The target is a DUF2787 domain-containing protein from the Vibrionaceae, and the binder is a helical miniprotein of 77 residues.

Target sequence: MSTLLFHPSSLPVSDKLHALLNNHFQQQLTQCESIAQSTYLTFNFRDSSYSSEAGGFHPVEIAMTQISSGLWNVEYITDFAYVGSVYPELARCLDFDFRDQAFFTEFGGWSPIKGNYSAVEMFELWQDNFLNYIDMEAFDSISITS

Starting binder: MKDVDDFKEALAEYFEPPEQSPFNLIKLALVLEGFVFSEPDKEEVRAIVEAYIEEHITDPDAAEYMRQQLKRLGLGE

Structure prediction before any mutation:
Amino acid sequence: MSTLLFHPSSLPVSDKLHALLNNHFQQQLTQCESIAQSTYLTFNFRDSSYSSEAGGFHPVEIAMTQISSGLWNVEYITDFAYVGSVYPELARCLDFDFRDQAFFTEFGGWSPIKGNYSAVEMFELWQDNFLNYIDMEAFDSISITS
Amino acid sequence: MKDVDDFKEALAEYFEPPEQSPFNLIKLALVLEGFVFSEPDKEEVRAIVEAYIEEHITDPDAAEYMRQQLKRLGLGE
Repeated sequence: MSTLLFHPSSLPVSDKLHALLNNHFQQQLTQCESIAQSTYLTFNFRDSSYSSEAGGFHPVEIAMTQISSGLWNVEYITDFAYVGSVYPELARCLDFDFRDQAFFTEFGGWSPIKGNYSAVEMFELWQDNFLNYIDMEAFDSISITS
Repeated sequence: MKDVDDFKEALAEYFEPPEQSPFNLIKLALVLEGFVFSEPDKEEVRAIVEAYIEEHITDPDAAEYMRQQLKRLGLGE
């Protein structure tokens, strides 16, 4: 339960989120040993019933890199939504990029994180929602790839 | 505990007077996402958000964004 340690991020990534990532990593190790040696991991959270017609829970991707033995950085967190009325396609809706210290919003584009209260505010709202969705078991597919 | 009256309070506290910044629209969507409404309450919440869009959102792309969020959350027509 504690084989992954996390370096602090420039936004307030909670211990609950870190614990979630670690818990799913430990579960995946029992099924796929290849992630044990990876220095880059991508977590994908999916609601298989999500569609532009039915609605549902946005797909989420969280990427992280190992910066030293057992110590990881969260690289980015991306939230996707269907966009377009005639031919909807899945596109980035929010993105918190810790690597480049920027965040993306659909109408605002990319903006710096540093010194930006909107980035902190949006991240905290997003994170609270996401963790609540996890508690509700809203995502029926959670996978880790390298 | 999280019902339409709580949403009305959140809307008034965060978004009055209204601002037309892209960040405020994303924040409204995120606040709305934080609620889980009963089926009867969904109709009232939809009406509240539609009235907000009509009164305060002049950018048609921003209005469409908010309507898509309503649809995504099961609050659309």

The target's site combines a helical face, running from S118 to M136, with strand residues L94, F103 and T105 and loops bearing H58 and F107. The binder lays helix 2 along that face, while its helix 4 reaches the loops. All structures and binding changes described here are computational predictions, not observations.

Trial 1 makes D61V and R72L in the binder's helix 4. D61 grazes target F107, while R72 rests against target H58 and hydrogen-bonds to it. Predicted affinity falls, and the starting design remains the current lead. The variant has no reliable placement, but leucine's inability to make that hydrogen bond is a plausible cause.

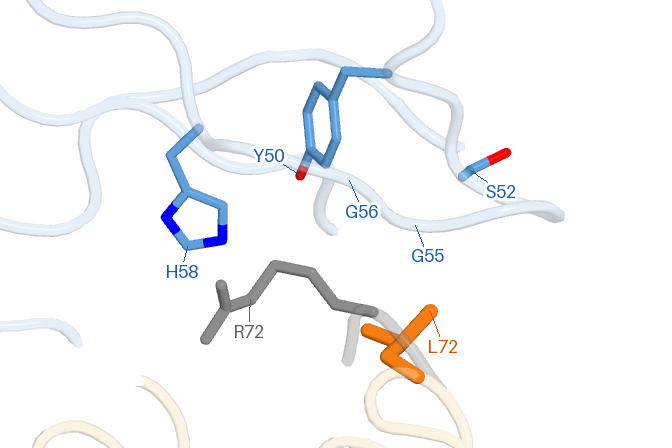
R72L near target G55, G56 and H58, with the old side chain gray, the new one orange and target residues blue. Each close-up shows one of several predicted models, with close polar atoms joined by dashes; the description keeps to bonds found in a majority of the models.

Trial 2 brings Q68K and L70M, also in helix 4, where neither original residue keeps contact with the target. This is a better predicted binder and becomes the current lead. The new side chains make no lasting contact either. Elsewhere, binder F37 gains target F57 and Y133 while binder F23 loses target T105, so the benefit seems indirect.

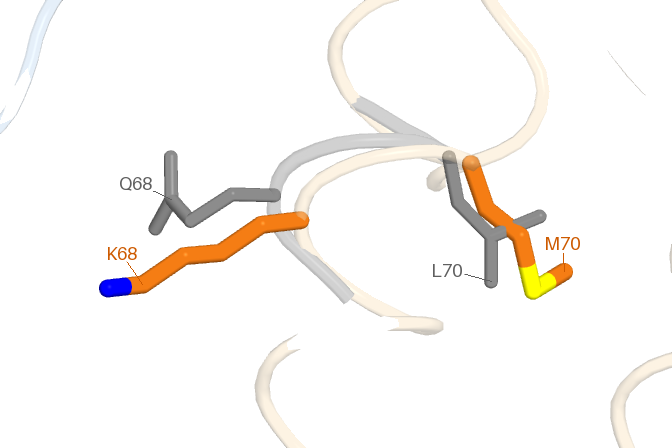
Q68K and L70M, with no target residue near enough to draw.

Trial 3 combines L30W, V31W, E33Q and D61F. L30 nestles among target L94, M122, L125 and W126, V31 touches target L125, E33 hydrogen-bonds to target Y133, and D61 skims target F107. Computed binding goes down sharply, with no dependable pose. Adjacent tryptophans may crowd helix 2 off the target, though no single change can be blamed.

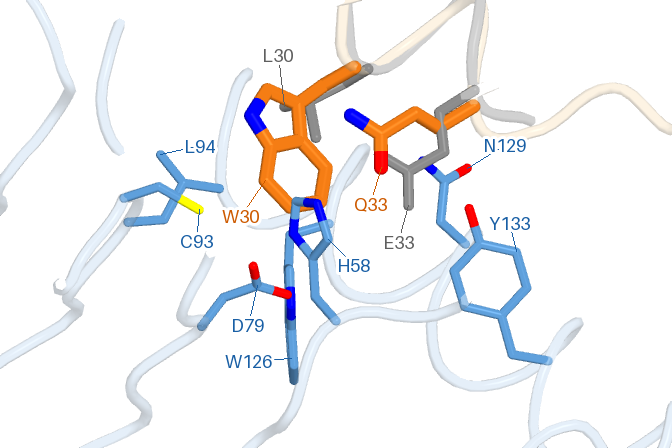
L30W and E33Q beside target L94, W126, N129 and Y133.

In trial 4 the changes are L30Y, F37S and A62K. L30 occupies its hydrophobic pocket, F37 lies against target F57, Y133 and M136, and A62 brushes target F107. The variant scores below the current lead. Y30 keeps the pocket contacts and adds a hydrogen bond to target D79, but S37 retains only target M136 and K62 has no steady partner. Lost nonpolar surface at 37 may outweigh the new bond.

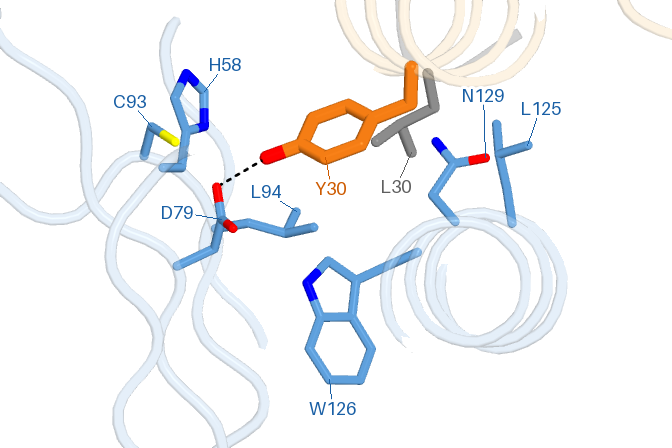
L30Y among target D79, L94, L125 and W126.

Trial 5 tests L25F, E33N, D59T and R72V. L25 leans on target F107 and D59 just reaches it; E33 bonds to target Y133, and R72 to target H58 and the G56 backbone. Predicted affinity falls steeply. No convincing complex emerges, perhaps because hydrogen bonds from both helices are disturbed at once.

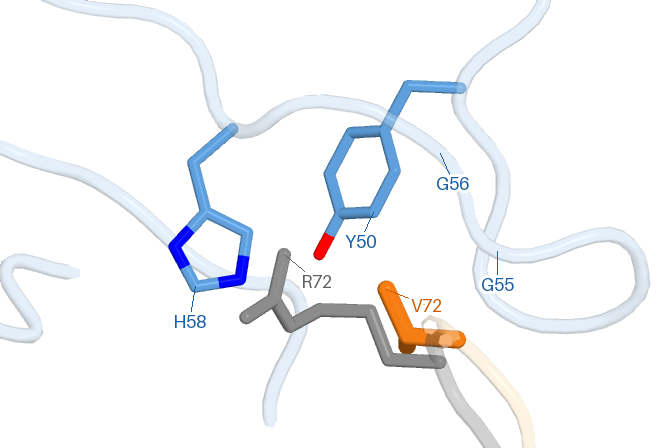
R72V laid onto the earlier pose, near target Y50, G56 and H58.

Trial 6 pairs L25F with L30F, replacing the leucines that meet target F107 and the pocket around target L94. The result is a much poorer predicted binder whose position is uncertain. Both sites stay hydrophobic, which suggests that shape matters here as well as oiliness.

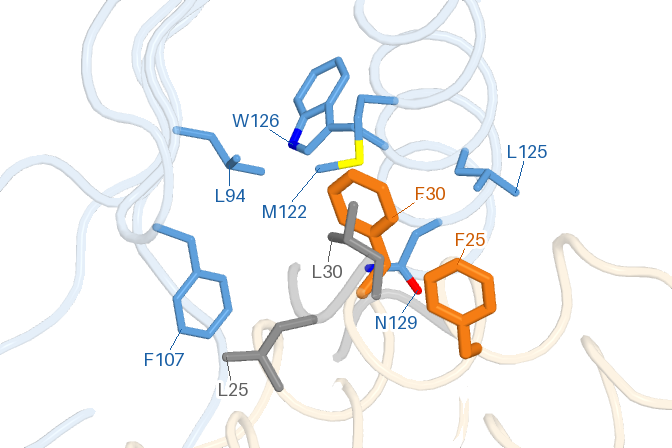
L25F and L30F with target L94, F107, M122 and L125.

Trial 7 introduces P22D, F37I and Y52L. P22 touches target F107, F37 covers target F57, Y133 and M136, and Y52, in helix 3, has no regular partner. Computed binding goes up substantially, making this the current lead. D22 still meets target F107, and L52 stays off the interface. I37 lies against target N129, N132 and Y133, while binder G34 gains a backbone hydrogen bond to target N129 and binder R72 reaches target G55. The compact isoleucine may let helix 2 settle closer, although the credit belongs to the set.

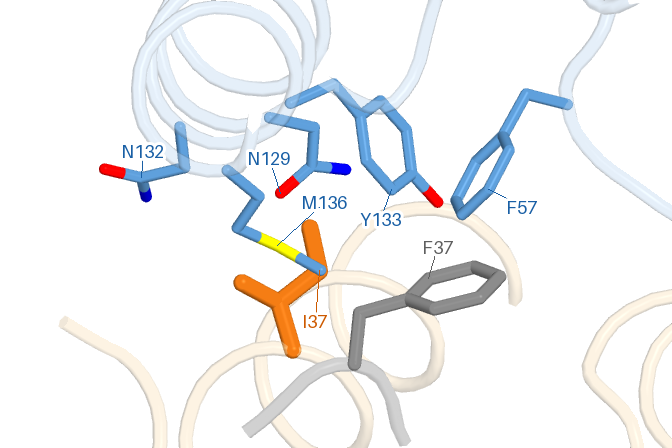
F37I beside target F57, N129, N132, Y133 and M136.

Trial 8 makes D3T, P17D, F35Y and A47K, all at positions without sustained target contact. The combination is predicted to strengthen binding and takes over as the current lead. None of the new residues engages the target, though binder I37 picks up target M136. The contacts explain little of the gain.

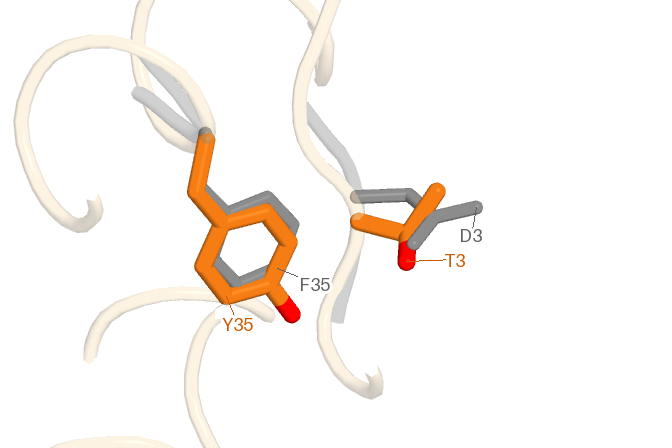
D3T and F35Y, with no target residue close enough to show.

Trial 9 applies Y65I and R72Y to helix 4. Y65 rests on target F107. R72 lies along target Y50, G55 and H58, hydrogen-bonding to H58 and the G56 backbone. The design scores far below the current lead. The pose shifts, I65 loses hold of the target, and Y72 only grazes target G55 and G56. Helix 4 appears to have lost both footholds.

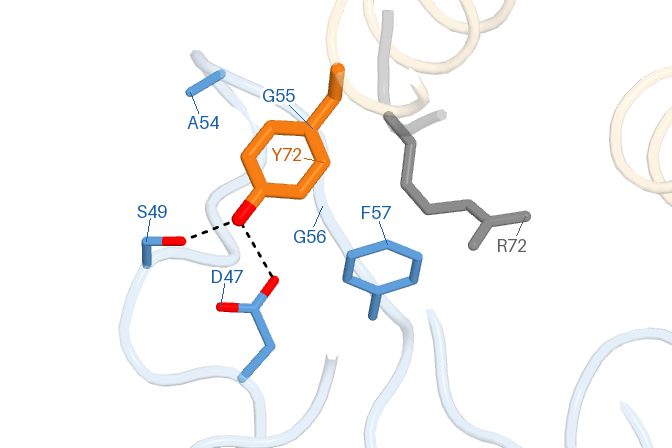
R72Y near target A54, G55, G56 and F57, with the old binder laid onto the new pose.

Trial 10 changes helix 2 with F23M and I26H. F23 sits against target F103, T105 and M122, and I26 against target F107 and M122. Computed binding goes down. M23 keeps its partners and adds target S118; H26 trades target F107 for C93, L94 and T105; binder I37 loses target M136. Despite the wider reach, a polar imidazole and a flexible methionine probably suit this largely nonpolar patch less well.

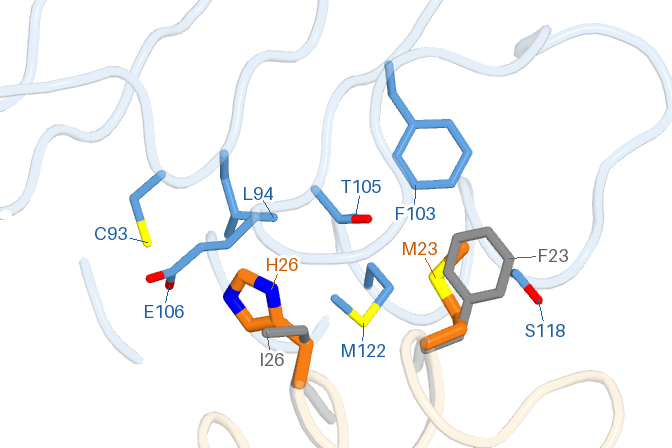
F23M and I26H among target L94, F103, T105 and M122.

Trial 11 carries D22V, K27F, E33L and I37H. D22 touches target F107, K27 forms a salt bridge with target E121, E33 bonds to target Y133, and I37 lies on the target helix from N129 to M136. These changes are predicted to weaken binding greatly, and the binder cannot be placed with confidence. Nonpolar side chains can supply neither the salt bridge nor the hydrogen bond, a likely part of the cost.

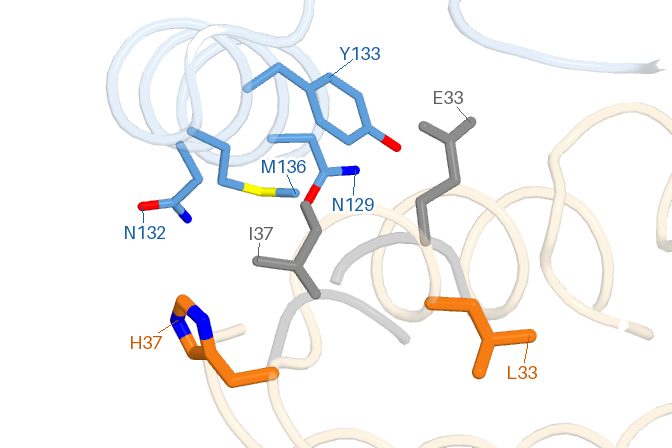
E33L and I37H laid onto the earlier pose, near target N129, N132, Y133 and M136.

Trial 12 consists of K2F, K71I and R72H. The lysines lightly touch target L125 and E53, respectively, and R72 grips the target loop from Y50 to H58. Predicted affinity drops a long way. F2 settles on target L125, I71 has no lasting contact, and binder I37 loses target M136. H72 keeps only a hydrogen bond to the target G56 backbone, so histidine seems too short to replace arginine.

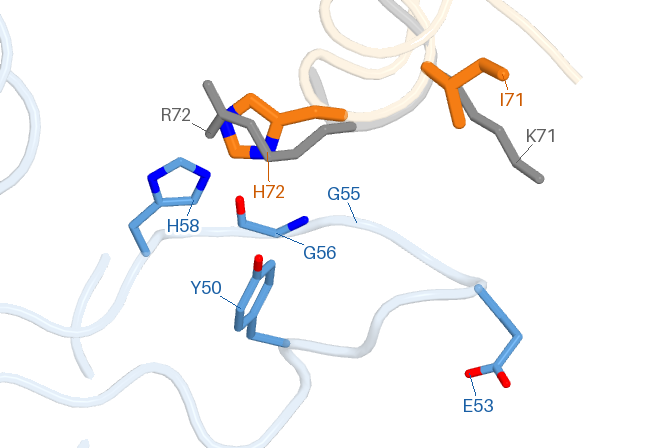
R72H and K71I beside target Y50, E53, G56 and H58.

Trial 13 combines K2R, L30F, E33D and I37V. K2 grazes target L125, L30 contacts target L94, M122 and L125, E33 bonds to target Y133, and I37 spans target N129 to M136. This is a poorer predicted binder. R2 also brushes target D128 and D33 keeps the bond, but F30 loses target M122, V37 loses target N129 and N132, and binder L25 leaves target F107. Helix 2 probably fits less snugly.

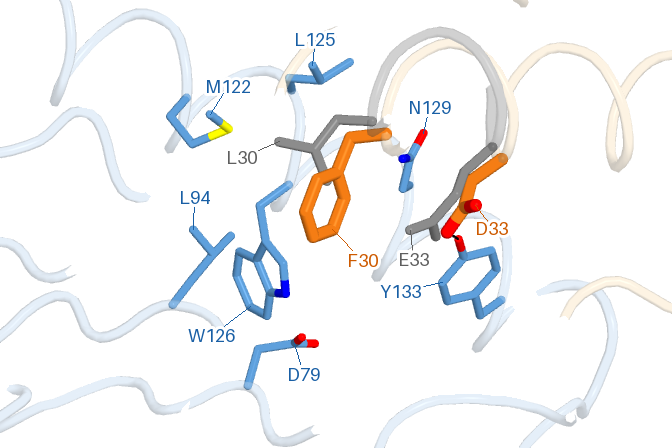
L30F and E33D with target L94, M122, L125 and Y133.

Trial 14 makes L25T, K27E and E33N, at residues that meet target F107, E121 and Y133, respectively. It scores well below the current lead and yields no trustworthy pose. A glutamate at 27 would face target E121 with like charge, so repulsion is a reasonable suspect alongside the two shortened side chains.

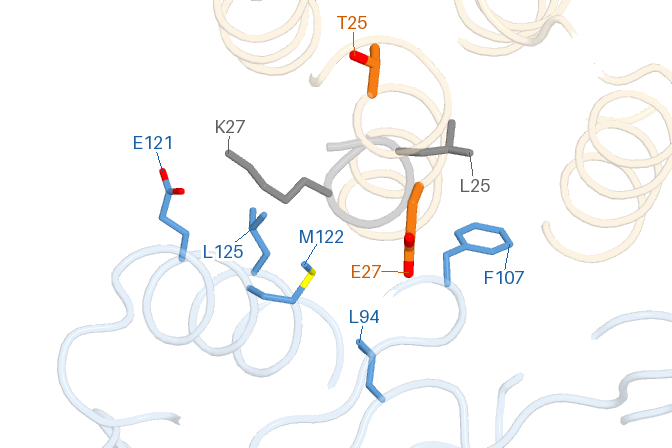
K27E and L25T laid onto the earlier pose, near target F107, E121 and L125.

Trial 15 tries Q20S, L30W and E33Q. Q20 skims target S118, L30 sits in its pocket, and E33 bonds to target Y133. Predicted affinity falls. S20 makes no steady contact, Q33 preserves the bond, W30 reaches further to target D79, C93 and W126, and binder Y65 gains a bond to target E106. However, binder K27 loses target L125, and binder R72 loses target Y50 and G55. The large ring may fill the pocket at the expense of the fit elsewhere.

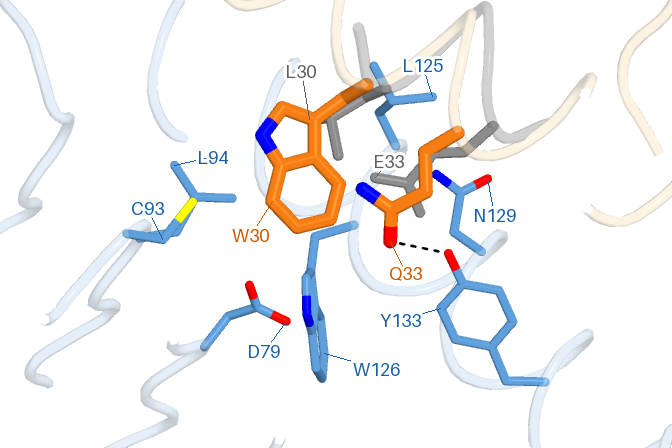
L30W and E33Q among target D79, C93, L94, W126 and Y133.

Trial 16 joins L30F and R72Q, altering the pocket leucine and the arginine that holds the target's H58 loop. Computed binding goes down. F30 exchanges target M122 for C93, and Q72 keeps only target G55 and a backbone-to-backbone bond with target G56. Binder L25, K27 and I37 each lose a contact too, suggesting a general loosening.

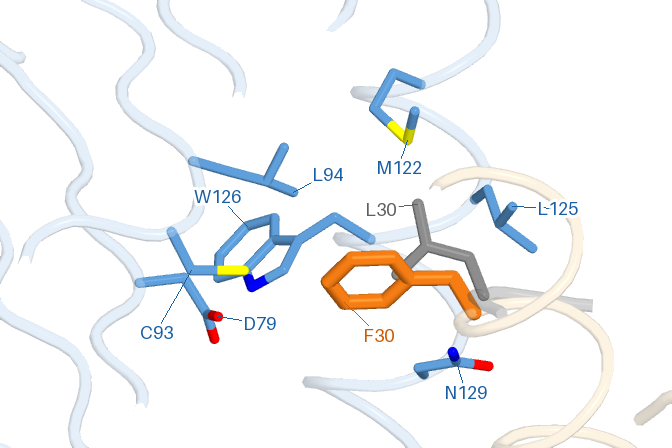
L30F near target C93, L94, M122 and L125.

Trial 17 makes L25K and Y65W, whose original side chains both rest on target F107. The pair is predicted to weaken binding markedly. Both replacements still touch that ring, and binder R72 loses a hydrogen bond to the target G56 backbone. That seems little for so large a drop; placing a charge against the ring may contribute.

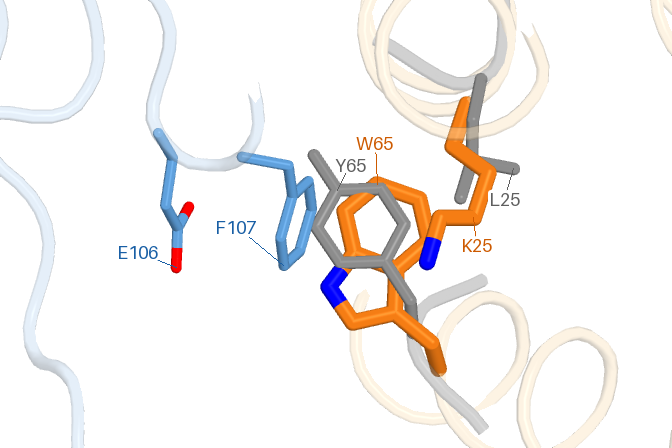
L25K and Y65W beside target E106 and F107.

The best design is the one from trial 8, a far better predicted binder than the start, with a confidently modelled interface. It carries Q68K and L70M, then P22D, F37I and Y52L, then D3T, P17D, F35Y and A47K.

Final binder: MKTVDDFKEALAEYFEDPEQSDFNLIKLALVLEGYVISEPDKEEVRKIVEALIEEHITDPDAAEYMRKQMKRLGLGE

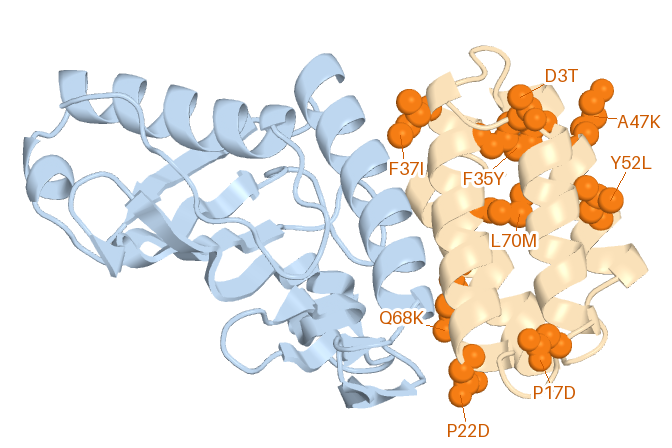
The whole final complex, with the target pale blue, the binder pale orange and side chains that differ from the start as orange spheres.

The predictions favor a closely fitted, largely hydrophobic face on binder helix 2: F23 against target F103, T105 and M122, I26 against target F107 and M122, L30 in the pocket formed by target L94, M122 and L125, and I37 along target N129 to M136. Target F107 is best flanked by a leucine at binder position 25 and a tyrosine at 65.

Around that core, they favor a positive K27 for target E121, a hydrogen-bonding E33 for target Y133, and backbone bonds from binder L30 and G34 to target N129. Helix 4 does best with a long, hydrogen-bonding arginine at 72 for target G56 and H58.

They disfavor aromatic rings at binder position 30, even ones that add contacts, as well as charge reversal at 27 and replacement of L25 or R72. Since changes always came in groups, these preferences are inferred from combinations, and some of the predicted gains arose at positions with no steady contact with the target.